Side-chain changes in a nanobody against the thioesterase PaaI

Target, hydroxyphenylacetyl-CoA thioesterase PaaI: MYADDLASQKAGITVDGVGPGRATARMTVTETMINGHAICHGGYVFLLADSAFAFACNTYGAPTVAQACDIVFVRPARLGERLVATAVERGRHGRSGIYDVTVTCGDDVIAEFRGRSRVLNPRAD

Starting nanobody, numbered sequentially: QLQLVESGGGLVQAGGSMRLSCAASRNIVFYYMGWHRQAPGKQRELVAKILLDMTSYADSVKGRFTISRDNTKNTVYLQMNSLKVEDTAVYYCAAFHVLTGPTYWGQGTQVTVSS

Backbone model:
């Protein structure tokens, strides 16, 4: 079964802006994402942040991957909430980069995420 | 697994135009899409790339080539104008999934520019 199993696309994550070192991604919390308390599983919040990070770090050159990430969950996301992840570059050195992603719902911060990126060798293969 | 199929290559006279197409087997929104080329005896080189609406070109093709995409058709295009004999190469479509990698490649399409 080779149907599209890409997690970000199945979660309905959209990306509506990229620029040098920055990206914005959005997701609405749906019934498939929640537990019995209508709270979004943190893995979906992480996926949204990671998606924004992945686009932001790929705005410069050769293909770039996540090397390490961490997240702090500030408050639960709940069914029906429209989440926005805003990724911005904090710095680049050599093949490495650091990006911060804030996940919000309106004025509320849902999570804070930091990604460390690594540029792949563009001639590998 | 993403499959990429190039089309539109062939023989063209210098100064002419040609449009390459790359049909993808899946949605391409999360893919960093590109065109590469390999001339005989040379290394494969990047020609053009596109991530969402951001585009970038090799210096040798700026102003002559335009990359674009149609997400509803899962297709990426390379419009090549003012072709030169030096543009003769096999052109490959490439896709890099920004979350997961690795890079996927098409089989290539030959472009031959005659004087």
């Amino acid at each position: 079964m080779y149907a599209d199993d890409l997690a970000s696309q199945k979660a309905g994550i959209t990306v509506d802006g990229v620029g040098p070192g920055r990206a914005t991604a959005r997701m609405t919390v749906t019934e498939t994402m929640i537990n019995g308390h209508a709270i979004c599983h943190g893995g979906y919040v992480f996926l949204l942040a990671d998606s924004a990070f992945a686009f932001a770090c790929n705005t410069y050159g050769a293909p770039t991957v996540a090397q390490a990430c961490d997240i702090v969950f500030v408050r639960p996301a709940r069914l029906g909430e429209r989440l926005v992840a805003t990724a911005v570059e904090r710095g680049r050195h050599g093949r490495s980069g650091i990006y911060d992603v804030t996940v919000t719902c309106g004025d509320d911060v849902i999570a804070e995420f930091r990604g460390r990126s690594r540029v792949l060798n563009p001639r590998a293969d | 697994q993403l499959q990429l199929v190039e089309s539109g290559g062939g023989l063209v006279q210098a100064g002419g135009s040609m449009r390459l197409s790359c049909a993808a087997s899946r949605n391409i929104v999360f893919y960093y899409m590109g065109w590469h080329r390999q001339a005989p005896g040379k290394q494969r080189e990047l020609v053009a790339k596109i991530l969402l609406d951001m585009t970038s070109y090799a210096d040798s093709v700026k102003g002559r080539f335009t990359i674009s995409r149609d997400n509803t058709k899962n297709t990426v295009y390379l419009q090549m104008n003012s072709l030169k004999v030096e543009d003769t190469a096999v052109y490959y479509c490439a896709a890099f999934h920004v979350l997961t990698g690795p890079t996927y490649w098409g089989q290539g399409t030959q472009v031959t520019v005659s004087s």

All structures and binding effects here are computed predictions, not measurements.

Step 1. Binder residue F96, in CDR3, rests against target P63, V65 and L120. How does F96V change affinity relative to the parent sequence, meaning the best design so far? Prediction: It probably lowers it, so F96 stays. The variant has no reliable modelled pose, but valine may be too short to cover this nonpolar patch.

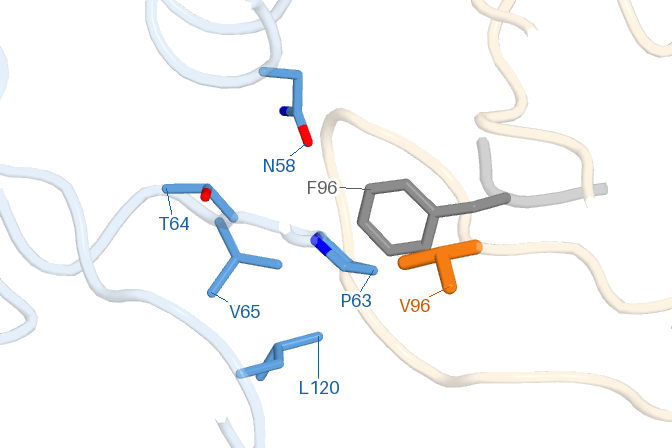
F96V beside target P63, V65 and L120, with the old side chain gray, the new one orange and target residues blue. Throughout, dashed lines are the polar contacts of just the one model drawn; the discussion ignores those that don't recur across predictions.

Step 2. In CDR1, R26 grazes target D4 and D5, while L99 in CDR3 lies against target D50 and A54. Is R26H/L99F at least as good as the parent sequence? Prediction: No, it falls short and is dropped. Its placement is uncertain. Phenylalanine could crowd the site, or losing arginine's charge near two aspartates could matter.

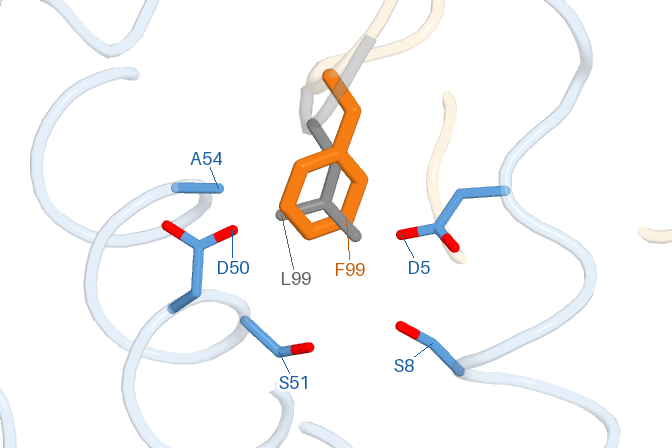
L99F near target D50, S51 and A54.

Step 3. L51 in CDR2 meets target F55 and N58, and F96 covers target P63, V65 and L120. Would L51R/F96H make a poorer binder? Prediction: Yes, a far poorer one, and neither change is kept. No dependable pose emerges, though both changes put polar groups where hydrophobic packing is probably needed.

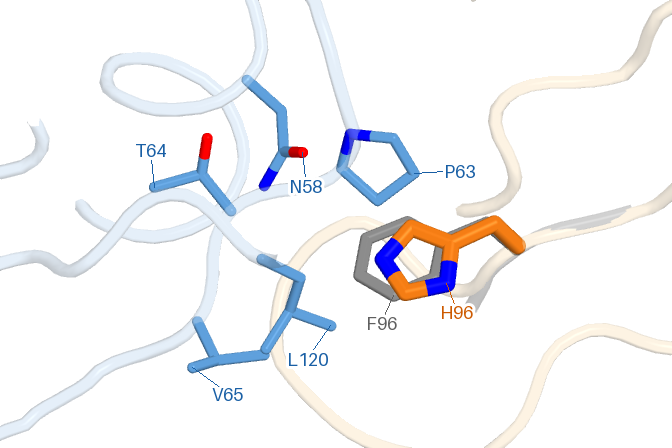
F96H, overlaid on the earlier design's pose, near target P63, V65 and L120.

Step 4. M54 in CDR2 touches target V18, G19 and T59. Is M54S a variant you would regret ordering? Prediction: Probably, as expected binding gets worse, and the parent sequence stands. The new contacts are unclear, but a small, polar serine would plausibly leave this surface uncovered.

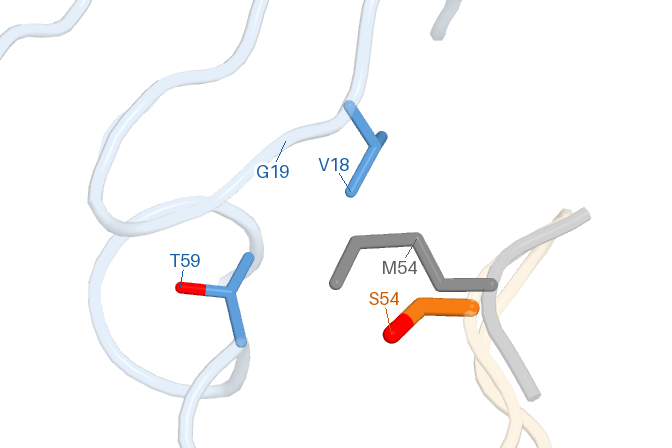
M54S alongside target V18, G19 and T59.

Step 5. M54 sits on target V18, G19 and T59, whereas P102 in CDR3 has no consistent partner. What does M54L/P102E do to binding? Prediction: It greatly enhances modelled binding, and both changes enter the parent sequence. L54 touches target T59, and E102 just brushes target Y2. These sparse contacts do not explain the gain, and neither change can be credited alone.

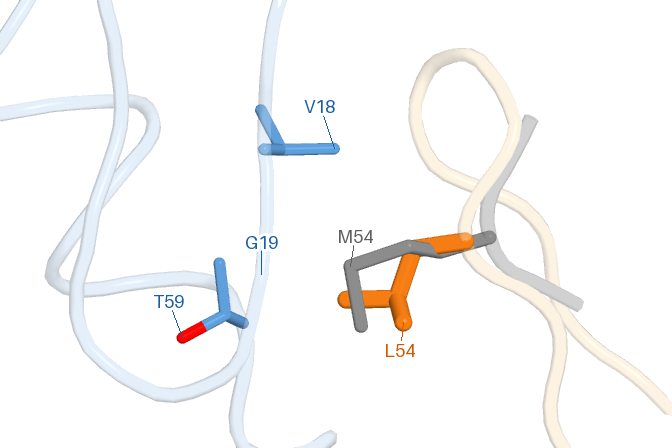
M54L alongside target V18, G19 and T59.

Step 6. R26 now skims target L6, and L51 leans on target F55 and N58. How does R26L/L51Y compare with the parent sequence? Prediction: It probably underperforms by a wide margin and is set aside. No pose is trustworthy. Since R26 makes so little contact, the likelier cause is a tyrosine too bulky for position 51.

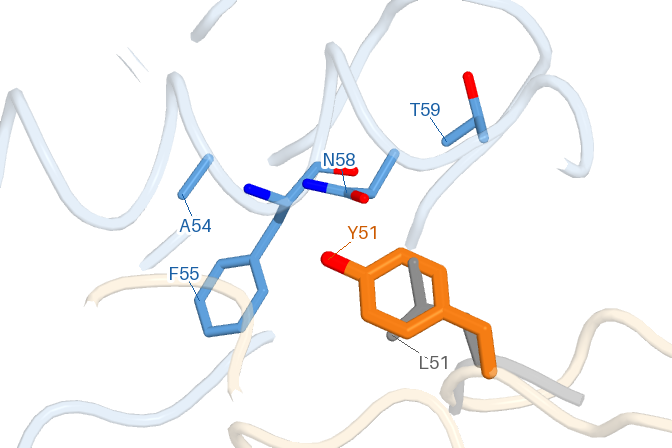
L51Y among target A54, F55, N58 and T59.

Step 7. N27 in CDR1 contacts target Q9. How does N27Q change affinity? Prediction: It probably leaves it about the same, and N27 is retained. Q27 still meets target Q9, and binder R26 gains a salt bridge to target D5 without evident benefit. The two amide side chains appear interchangeable here.

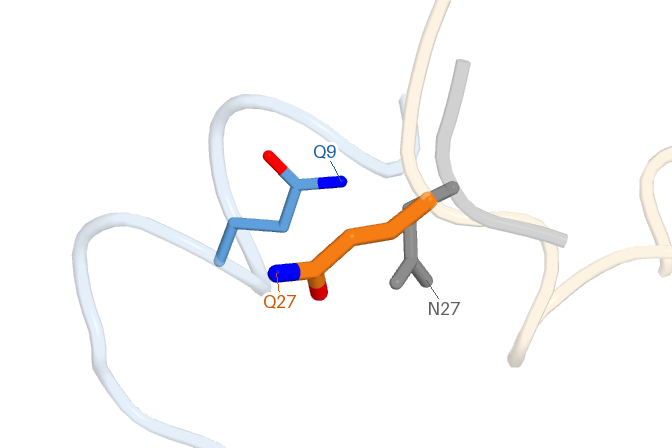
N27Q next to target Q9.

Step 8. K49 in CDR2 lies against target G61 and hydrogen-bonds to its backbone, while F96 spans target P63, T64, V65 and L120. Does K49L/F96Y at least match the parent sequence? Prediction: No, it falls far short and is discarded. L49 hardly reaches G61, and Y96 keeps only P63. Leucine's side chain cannot donate the hydrogen bond, and tyrosine's hydroxyl may fit the nonpolar patch badly, so either could be responsible.

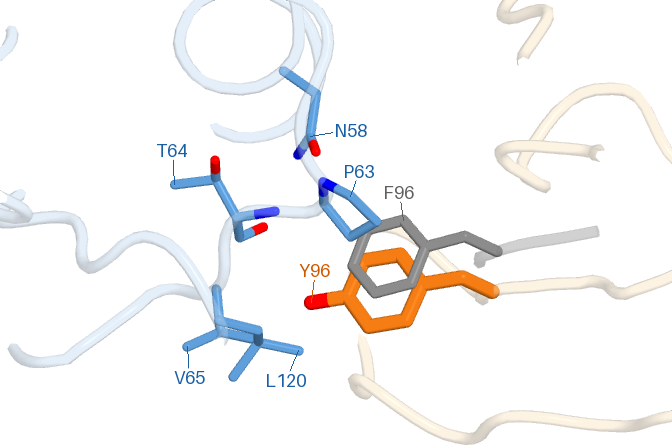
F96Y near target P63, T64, V65 and L120.

Step 9. In CDR1, F30 touches target S8, S51 and F55, while Y31 makes no lasting contact. Suppose F30R/Y31F were present: would this be a poorer binder? Prediction: Yes, a poorer one, so the parent sequence holds. R30 keeps target S8 and F55, adding a salt bridge to D5 and a hydrogen bond to the I13 backbone, and F31 stays unengaged. Binder V98 loses target A54, and binder L99 trades target D50 for S51. The new polar bonds may not repay the disturbed packing.

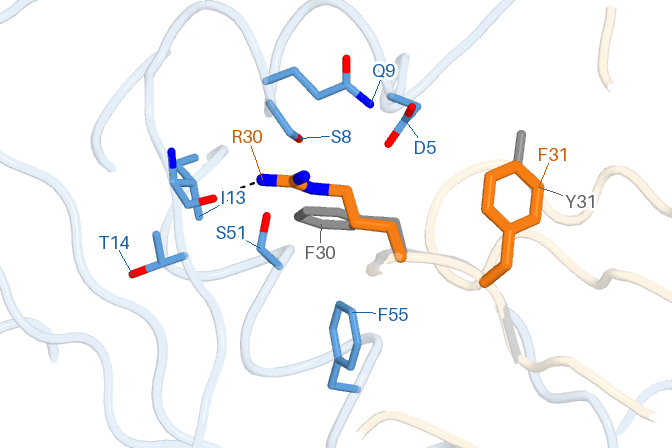
F30R/Y31F with target D5, S8, I13, S51 and F55.

Step 10. F30 rests on target S8, S51 and F55, and T100 in CDR3 has no regular partner. Would you regret ordering F30L/T100P? Prediction: Probably, since computed binding is much worse, and the pair is rejected. With no clear pose, the cause is open: leucine gives up the broad aromatic face, and proline may distort the loop.

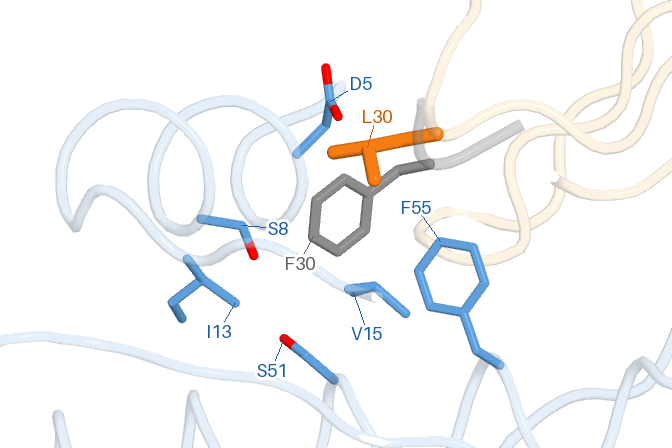
F30L near target S8, I13, S51 and F55.

Step 11. F30 meets target S8, S51 and F55, and L54 meets target T59. What does F30Q/L54S do to binding? Prediction: It severely impairs predicted binding and is not adopted. The complex cannot be modelled with confidence. Both changes make a hydrophobic contact polar, and step 4 suggests that serine accounts for some of the loss.

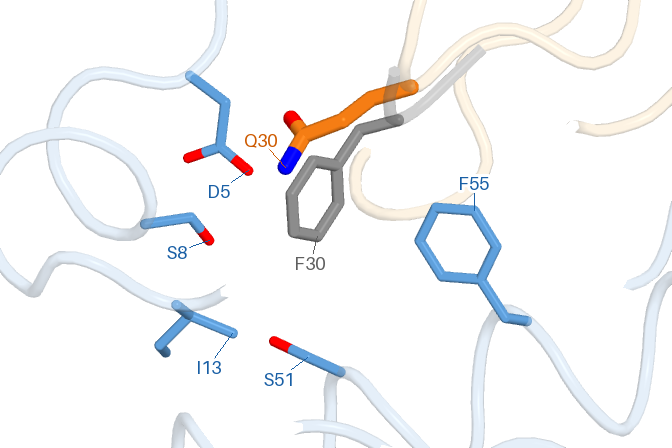
F30Q near target S8, S51 and F55.

Step 12. In CDR3, H97 lightly touches target D5, and V98 nestles against target A54, F55 and N58. How does H97Y/V98H fare against the parent sequence? Prediction: It probably does far worse, so both original residues stay. Its contacts are unresolved, but histidine may be too large and polar for valine's niche. A cost from H97Y is also possible.

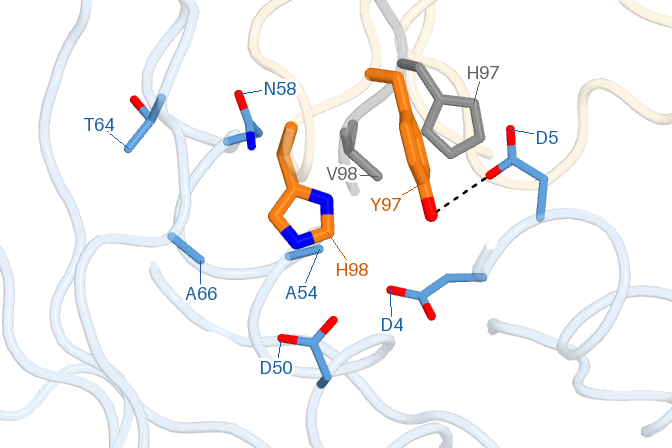
H97Y/V98H with target D4, D5, A54 and N58.

Step 13. S56 in CDR2 makes no persistent contact with the target. How does S56F change affinity? Prediction: It probably raises it, and F56 joins the parent sequence. The ring settles on target Y60 and G61, and binder F30 picks up target I13. Phenylalanine likely extends the interface over a surface that serine cannot reach.

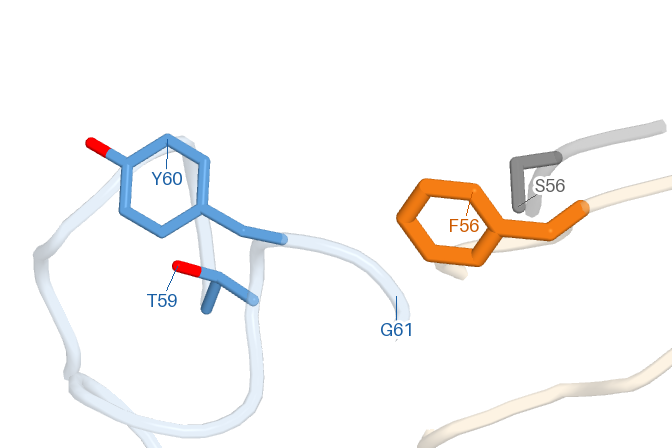
S56F beside target T59, Y60 and G61.

Step 14. R26 now lies against target D4 in a salt bridge, and V98 contacts target A54, F55 and N58. Does R26N/V98Y clear the bar set by the parent sequence? Prediction: No, it misses by a long way and is dropped. No convincing pose is found. Asparagine cannot keep the salt bridge, and tyrosine may overfill the space at position 98.

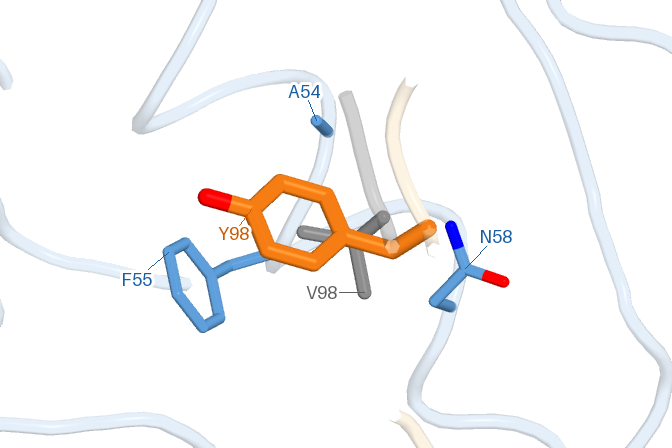
V98Y facing target A54, F55 and N58.

Step 15. F56 covers target Y60 and G61, and L99 touches target D50 and A54. Would F56R/L99G weaken the binder? Prediction: Yes, it is expected to, so neither change is kept. R56 retains target Y60 and G61 and hydrogen-bonds to the T59 backbone, but G99 only grazes A54. Binder F30 exchanges target I13 for D5. Losing leucine's packing is a plausible cause, though the arginine may share the blame.

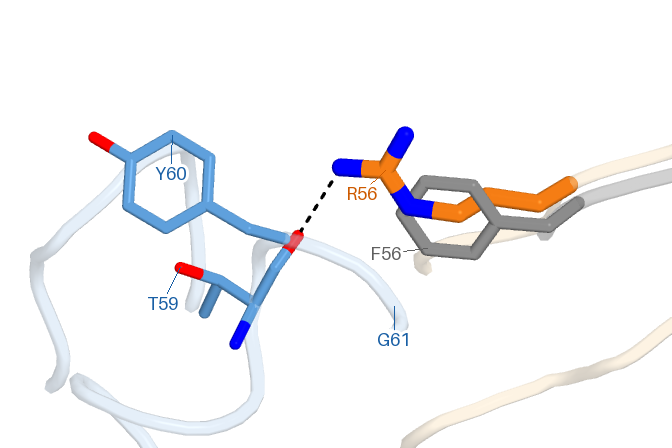
F56R beside target T59, Y60 and G61.

Step 16. V98 sits against A54, F55 and N58 on a target helix. Would you regret ordering V98Y by itself? Prediction: Probably, as modelled binding gets much worse, and valine stays. The pose is again doubtful, but this change alone suffices for a loss like that in step 14. Together with step 12, it suggests there is little room for a ring.

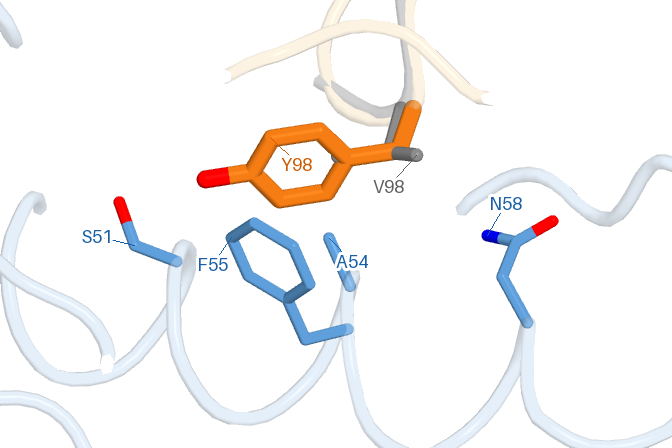
V98Y facing target S51, A54, F55 and N58.

Step 17. L51 contacts target F55 and N58, and F56 contacts target Y60 and G61. What effect does L51T/F56N have on binding? Prediction: It is expected to impair it sharply, leaving the parent sequence in place. The variant cannot be positioned reliably. Smaller, polar side chains probably strip CDR2 of useful nonpolar surface, although their separate costs are unknown.

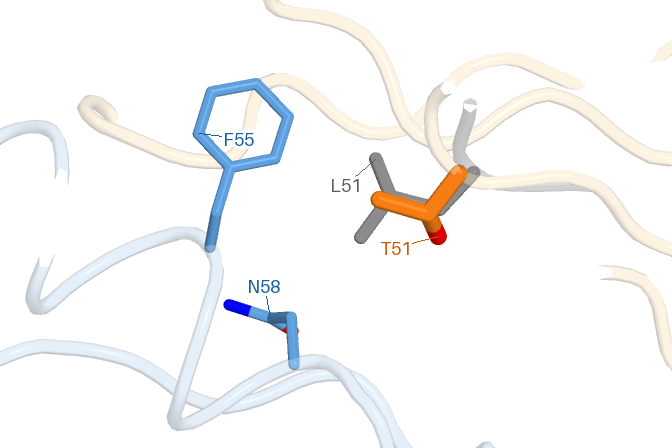
L51T next to target F55 and N58.

Step 18. Y32 in CDR1 touches target N58 and G61, and K49 rests on target G61, hydrogen-bonding to its backbone. How does Y32L/K49R compare with the parent sequence? Prediction: It probably outperforms it by a wide margin, and both changes are kept. R49 preserves the hydrogen bond, and both new residues reach target P63. Binder L51 and F56 gain target T59, and L54 gains target G19, while N27 loses target Q9 and F30 loses target S51. The pair may seat CDR2 more snugly on the target loop from T59 to P63, but neither change is tested alone.

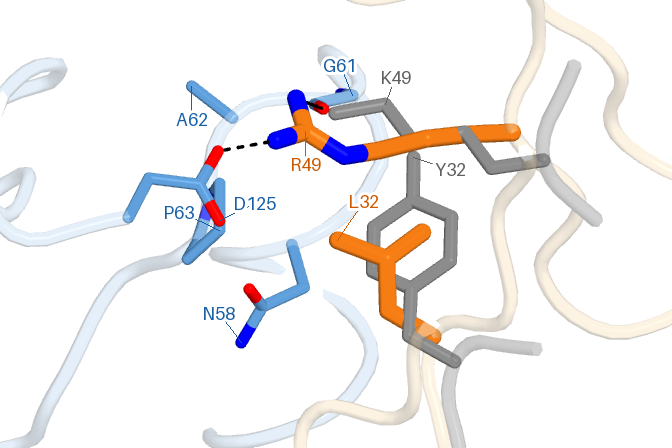
Y32L/K49R with target N58, G61, A62 and P63.

The best design overall carries Y32L/K49R/M54L/S56F/P102E and is predicted to bind far better than the start: QLQLVESGGGLVQAGGSMRLSCAASRNIVFYLMGWHRQAPGKQRELVARILLDLTFYADSVKGRFTISRDNTKNTVYLQMNSLKVEDTAVYYCAAFHVLTGETYWGQGTQVTVSS

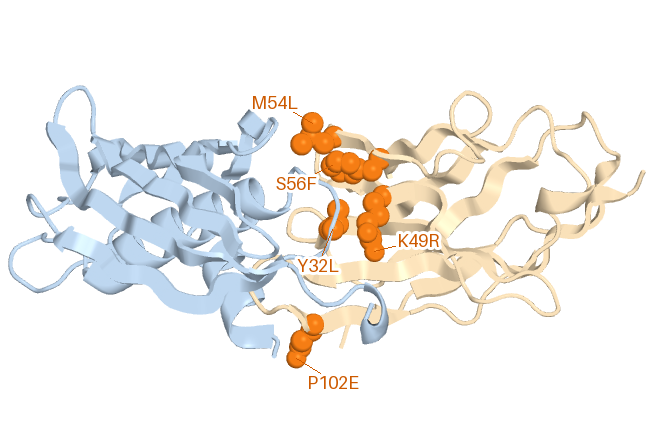
The whole final complex, with the target pale blue, the binder pale orange and side chains that differ from the start as orange spheres.

For this target, the predictions favor a largely hydrophobic binder surface with closely matched side-chain sizes. Around target F55, they favor aromatic F30, leucines at 51 and 52, and compact V98, with L99 covering nearby target D50 and A54. Binder F96 suits the patch formed by target P63 to V65 and L120, and a nonpolar residue such as leucine at 54 suits target V18, G19 and T59.

Along the target loop from T59 to P63, the favored binder has phenylalanine at 56 and a long hydrogen-bond donor at 49 for the target's G61 backbone, with arginine paired with L32 doing best. In the final model, H97 also hydrogen-bonds to target D5 and E102 to the backbone of target M1, though their individual value is untested.

The predictions argue most directly against tyrosine at binder position 98, valine at 96 and serine at 54. Paired changes also caution against polar or bulky replacements at 51, losing the ring at 30 and removing the side chain at 99. An added salt bridge or hydrogen bond is no assurance of better predicted binding, especially when hydrophobic packing is lost along with it.